# Fitting a helical minibinder to a DUF2384 domain-containing protein

This site on a DUF2384 domain-containing protein from Zooshikellaceae poses a problem of mixed chemistry. Its hydrophobic side chains are spread over loops and helices, with charged groups in between, so a binder has to cover the greasy surface without stranding those charges away from water. All structures and binding outcomes here are computed from models, not measured.

Target sequence: MTASGRVESGSSKLQFNPAKSLKKSKLIARVIGVDRVKVQTSLLEGLSVKAIADIEKALGIDQKTFLLISGMSKATLSRRKEAGRLTPDESSKVYRFAQLYDLVKAMMLDDDEKARDWLQTPEPLFGGKTPLEYARTEFGAKEVEDLIGRIRHGVFS

Starting 91-residue minibinder: GVPQVQAEIRALIAEIQQLIDDNNLPDIARNWFSDFLQELREAFAGVARAAQAYRNEPEYQKLIHKVLEFIKGKLEELLNALRDFIRKMNQ

The predicted pose of the binder on its target:
């Protein structure tokens, strides 16, 4: 039959629910944890290669797109999957994408679908590149972060 | 446009606040709704400053308008949730 048993509950609508936090989980926390000291240590030790899957799932991208934006080759990814860990440099890039996603999500009021949509939609302010494509370099990522700051807070950059 | 959406947002904030003020909500519900509303007020205030700062930048105005529409949508959801809660409280 239809999904009628669930639809009438308003499962997609905002409802008062004190048992649930208004705060949404951060991708940074999922990837490396919330403790700042642990962030530094985790990056230096190398993140689990599973962090790549976490990024792909969160951003709604496939592996081909991940390789494109990270600059990682397919061969390198295969070696990292066998080793189980990323290098410190690779881990820093994954962290940068996680941090970027969290900032975009904050701009979109913690709405994952809106955040993913904006990241993958050509943006005139980036010359028609998507924000995700623009963030392939550290310079471009910084510019995306600065734009988010300007939109969220006015003139802070 | 951006001025229209901002006016609509201000009206939504005022209506939600009035409903909170006019109804004797249990403390936990009042705090939940008030905290959510405050979060949206702060988001709006920031974007409103950006709207003024970049008022002569058409591409900024496009992105600002999109973000303001998201804020408006969240306020509409909060208003509906508050109305539903008040209705159930009074049945």
């Amino acid at each position: 039959m239809t999904a009628s048993g669930r639809v009438e509950s308003g499962s997609s609508k905002l409802q008062f629910n004190p048992a649930k936090s208004l705060k949404k989980s951060k991708l940074i926390a999922r990837v490396i944890g919330v403790d700042r000291v642990k962030v530094q240590t985790s990056l230096l030790e190398g993140l689990s290669v599973k962090a790549i899957a976490d990024i792909e799932k969160a951003l709604g991208i496939d592996q081909k797109t991940f390789l494109l934006i990270s600059g990682m080759s397919k061969a390198t990814l295969s070696r990292r999957k066998e080793a189980g860990r990323l290098t410190p440099d690779e881990s820093s890039k994954v962290y940068r994408f996680a941090q970027l996603y969290d900032l975009v999500k904050a701009m979109m009021l913690d709405d994952d679908e809106k955040a993913r949509d904006w990241l993958q939609t050509p943006e005139p302010l980036f010359g028609g590149k998507t924000p995700l494509e623009y963030a392939r370099t550290e310079f471009g990522a910084k510019e995306v972060e600065d734009l988010i700051g300007r939109i969220r807070h006015g003139v802070f950059s | 446009g951006v001025p229209q959406v901002q006016a609509e947002i201000r009206a939504l904030i005022a209506e939600i606040q009035q409903l909170i003020d006019d109804n004797n909500l249990p403390d936990i519900a009042r705090n939940w709704f008030s905290d959510f509303l405050q979060e949206l007020r702060e988001a709006f205030a920031g974007v409103a400053r950006a709207a003024q700062a970049y008022r002569n930048e058409p591409e900024y105005q496009k992105l600002i308008h999109k973000v303001l529409e998201f804020i408006k949508g969240k306020l509409e959801e909060l208003l509906n949730a508050l109305r539903d809660f008040i209705r159930k409280m009074n049945q």

The binder meets the target with its second and third helices. Swaps always refer to the binder, and each variant is built on and compared with the incumbent, the best design so far.

## The Arg150 patch and the target's Leu14–Phe16 loop

Tyr54Gln underperforms badly in silico. Tyr54, on binder helix 2, lies against target Arg150, and with glutamine the complex cannot be modelled reliably. A flat ring may give the arginine a surface that a flexible amide cannot.

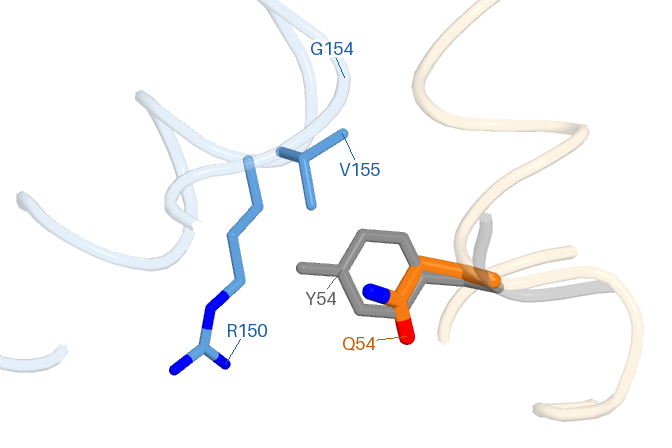
Tyr54Gln near target Arg150, Gly154 and Val155, with the old side chain gray, the new one orange and target residues blue. Throughout, dashed lines are the polar contacts of just the one model drawn; a bond that most other predictions lack is treated as absent in the text.

Tyr60Leu is computed to be unfavorable. From helix 3, the tyrosine touches target Leu125, Leu147 and Ile151 and hydrogen-bonds to Arg150. Leucine keeps only the Ile151 contact, which suggests that hydrophobicity alone cannot replace the ring's reach and its hydroxyl.

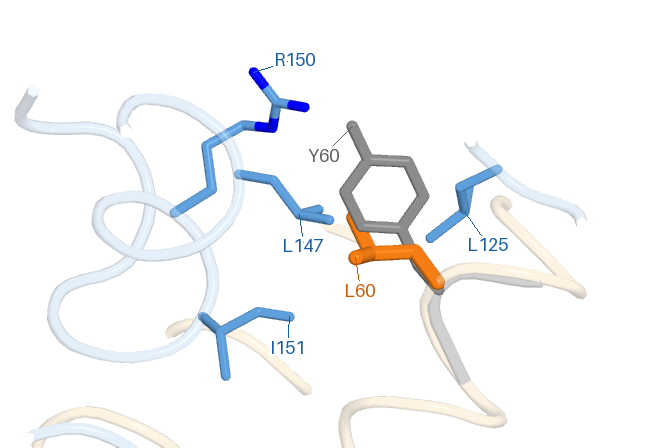
Tyr60Leu among target Leu125, Leu147, Arg150 and Ile151.

For Val47Ala + Phe85Tyr, the predicted effect is strongly negative. Binder Val47 only grazes target Ile151 and Arg152, and alanine still grazes Ile151. Either ring at binder position 85 rests on target Phe16. These small contact changes don't explain the loss, and neither swap can be blamed alone.

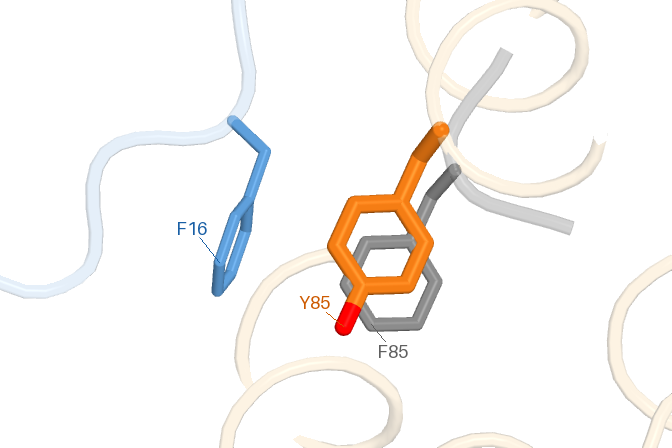
Phe85Tyr beside target Phe16.

Lys74Phe is expected to reduce affinity sharply. The helix 3 lysine leans on target Leu109 and forms a salt bridge with Asp111, whereas the variant finds no dependable binding position. A slender chain with a charged tip probably suits this boundary between greasy and acidic surface better than a rigid ring.

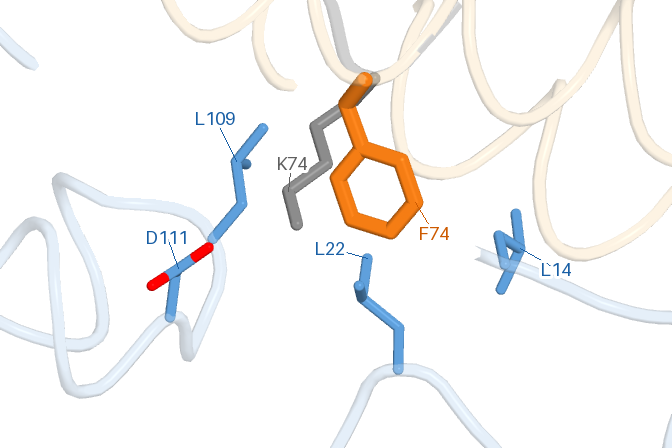
Lys74Phe with target Leu14, Leu22, Leu109 and Asp111.

Glu77Gln underperforms in silico. This helix 3 position keeps its contact with target Leu14 and even gains a hydrogen bond to the backbone of target Ser12. The contacts offer no reason for the decline, a reminder that an added hydrogen bond need not improve a design.

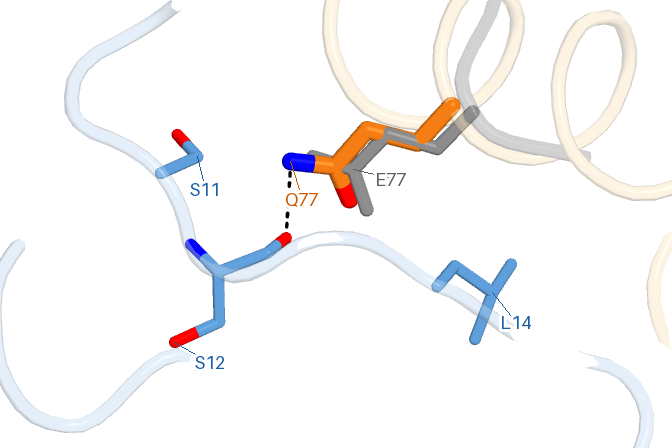
Glu77Gln next to target Ser11, Ser12 and Leu14.

Ala43Gly + Tyr60Ala is predicted to be severely damaging, and no trustworthy complex emerges. Alanine lacks the ring that spans target Leu125, Leu147 and Ile151, and cannot make the tyrosine's bond to Arg150. Glycine removes a methyl that brushes target Leu109 and may also loosen helix 2. Either swap could contribute.

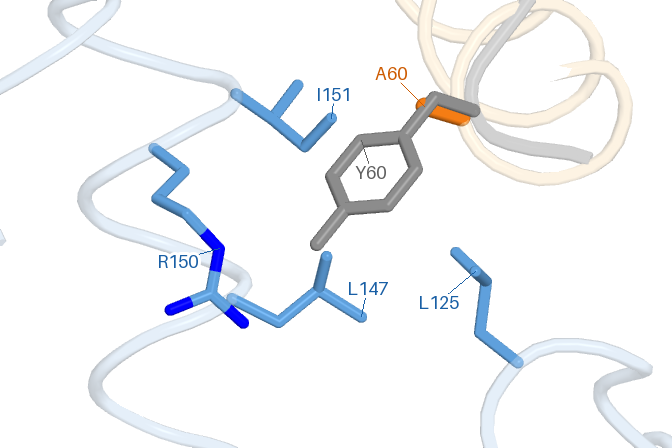
Tyr60Ala laid onto the incumbent's pose, with target Leu125, Leu147, Arg150 and Ile151.

Ala53Asp is computed to be highly unfavorable. The helix 2 alanine makes only faint contact with target Val155, yet the variant cannot be placed with confidence. One plausible cause is the cost of pulling water off a carboxylate beside a nonpolar group.

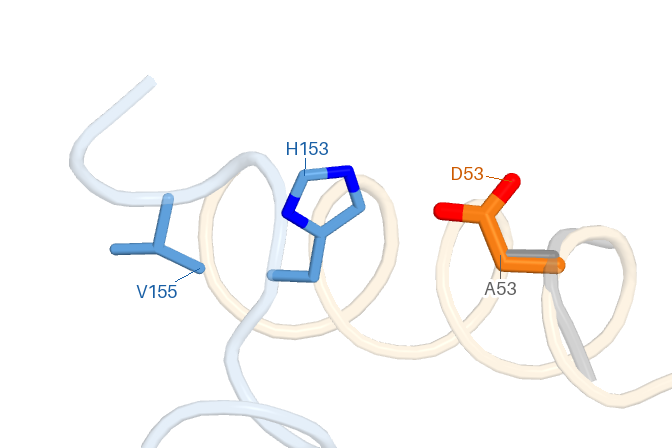
Ala53Asp near target His153 and Val155.

Ile28Leu + Glu77Arg has a large negative predicted effect. Leucine keeps target Pro18 and adds Phe16, while arginine stays against target Leu14. Farther away, binder Tyr60 settles against target Arg150 and loses Ile151. That shift or the charge reversal might matter, but the paired swaps leave the cause open.

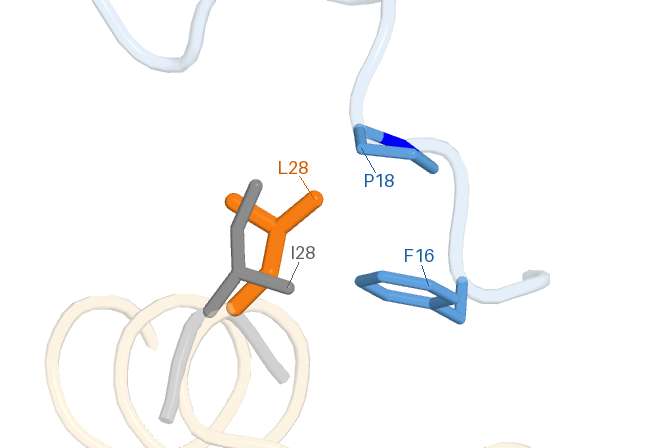
Ile28Leu beside target Phe16 and Pro18.

## Around target Pro124, Leu125 and Leu147

Tyr60Met is expected to reduce affinity. Methionine reaches target Leu147 and Arg150 but gives up Leu125, Ile151 and the hydrogen bond. Although some contacts appear elsewhere, binder Glu59, Leu63 and Ile64 lose target Pro124, Trp118 and Ile151, respectively. The tyrosine may therefore help seat this whole stretch of helix 3.

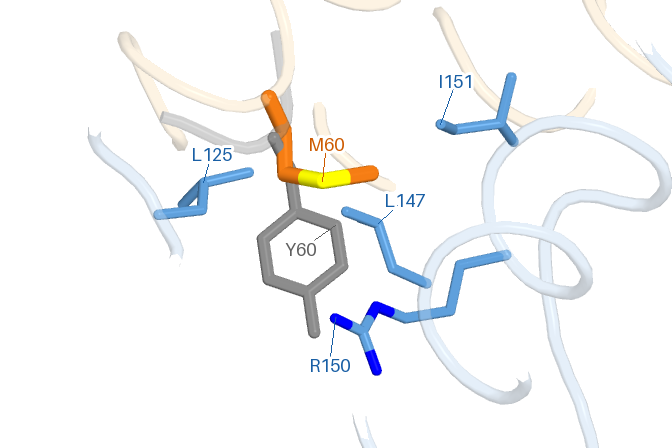
Tyr60Met with target Leu125, Leu147, Arg150 and Ile151.

Leu40Ile + Glu59Asp outperforms the starting design in silico and becomes the incumbent. Binder position 40 loses its glancing contact with target Leu109, and aspartate sits on target Pro124 and Leu125 just as glutamate does. Binder Lys74 also nestles against target Asp111. A shorter acid may lose less freedom on binding, or isoleucine may adjust the binder's own packing, but the credit belongs to the pair.

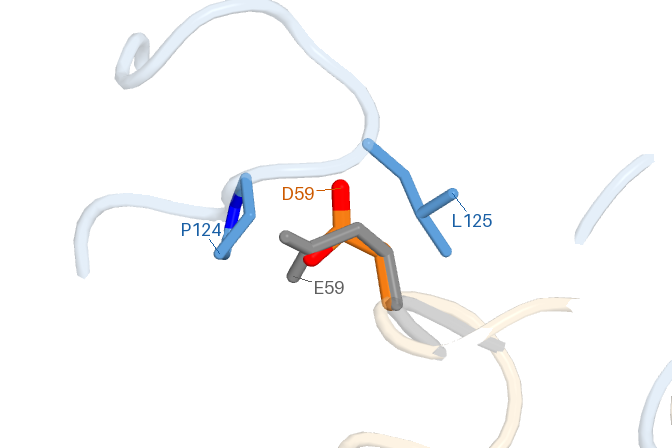
Glu59Asp beside target Pro124 and Leu125.

On this new background, Val47Ala + Tyr60Ile is predicted to be damaging. Isoleucine retains only target Leu125, and binder Leu63 loses target Leu147 and Ile151. New hydrogen bonds join the backbones of binder Ala47 and target Ile151, and link binder Tyr54 to target Arg150. They apparently fail to make up for the thinner hydrophobic cover.

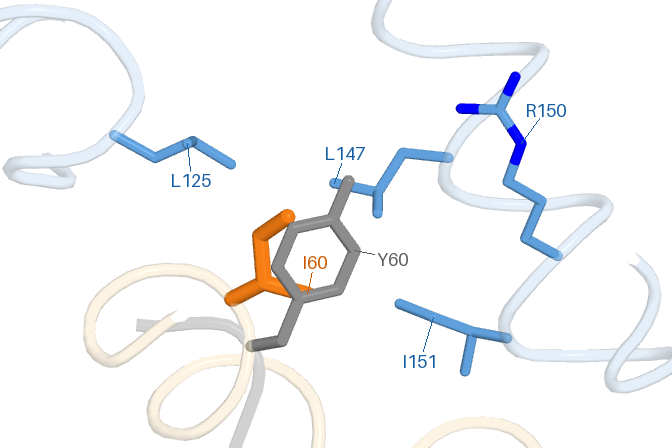
Tyr60Ile among target Leu125, Leu147, Arg150 and Ile151.

## Along binder helix 2 and the target's Met108 patch

Ile28Trp + Phe70Met is predicted to be tolerated, with about no change, so the incumbent stays. Tryptophan leaves target Pro18 and merely skims Phe16. Methionine keeps target Met108 and Lys114 and adds Asp111. The binder also shifts, with its Ala29 losing target Phe16 and its Trp32 and Phe36 losing target Leu14. Gains and losses may cancel, so neither swap is necessarily neutral alone.

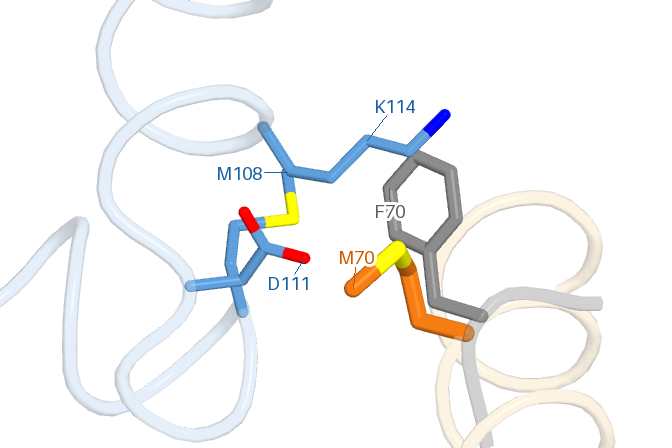
Phe70Met with target Met108, Asp111 and Lys114.

Ile28Asp is computed to be favorable and is carried forward. Isoleucine lies against target Pro18, whereas aspartate has only a light touch on Phe16, so added contact does not explain the gain. An acid may simply suit this edge of the interface, and aspartate near the start of a helix can stabilize it.

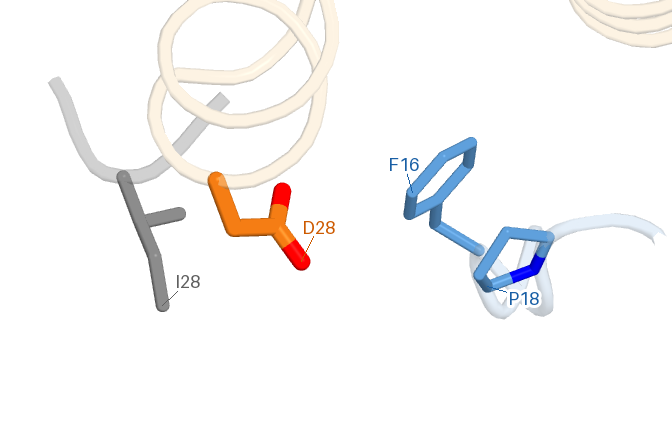
Ile28Asp near target Phe16 and Pro18.

The predicted effect of Gly46Leu is strongly negative. This helix 2 glycine sits just within reach of the target stretch from Ile151 to Gly154, and leucine leaves the binder without a convincing docked position. Most likely the surfaces come too close here to admit a bulky side chain.

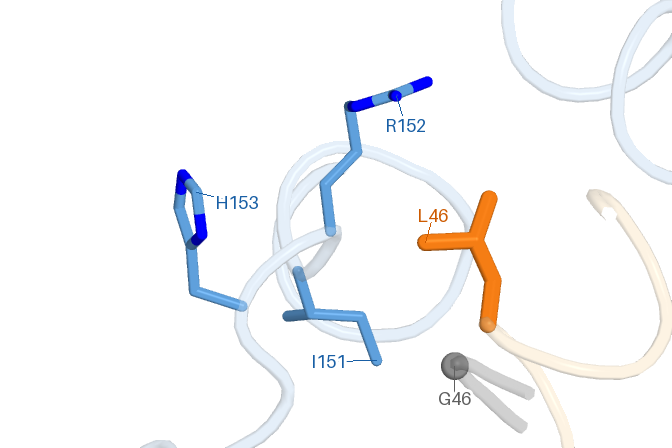
Gly46Leu facing target Ile151, Arg152 and His153.

Phe70Val is predicted to be advantageous and joins the incumbent. On helix 3, valine preserves the contacts with target Met108 and Lys114 and adds Leu109, while binder Val67 now reaches target Met108. The smaller side chain may let the helix settle more snugly. The gain comes even though binder Leu63 loses target Leu125 and binder Lys74 loses its salt bridge to target Asp111, so that bridge appears dispensable.

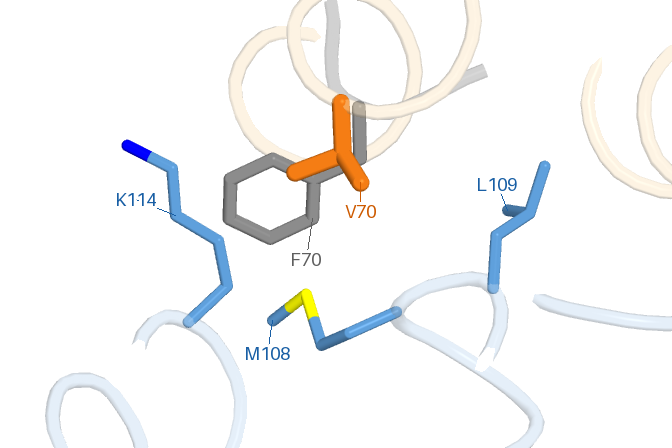
Phe70Val with target Met108, Leu109 and Lys114.

## The interface as a whole

The best design carries Ile28Asp + Leu40Ile + Glu59Asp + Phe70Val. It far outperforms the starting design in silico, and its interface is modelled with confidence.

Final sequence: GVPQVQAEIRALIAEIQQLIDDNNLPDDARNWFSDFLQEIREAFAGVARAAQAYRNEPDYQKLIHKVLEVIKGKLEELLNALRDFIRKMNQ

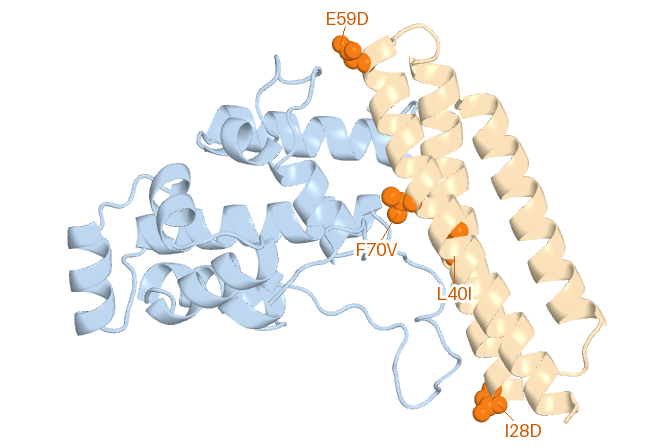
The whole final complex, with the target pale blue, the binder pale orange and side chains that differ from the start as orange spheres.

The predictions favor a long hydrophobic face with tyrosines at binder positions 54 and 60, beside target Arg150. Tyr60 has the fullest support, since it combines nonpolar cover with a hydrogen bond and every variant replacing it underperforms. Binder Leu63, Ile64, Val67 and Ile71 continue that face from target Ile151 to Leu109, while binder Trp32, Phe33, Phe36, Leu78 and Phe85 cover the target's Leu14–Phe16 loop. These roles rest on modelled contacts, as none of those residues is swapped alone.

Around that face, the models prefer a compact valine at binder position 70, aspartate at 28, and Ile40 together with Asp59. They also favor keeping binder Lys74 and Glu77. They argue against bulk at position 46, an acid at 53 and an aromatic ring at 74. Gly46 and Ala53 deserve particular care, because a small binder residue with little target contact is not necessarily free to change.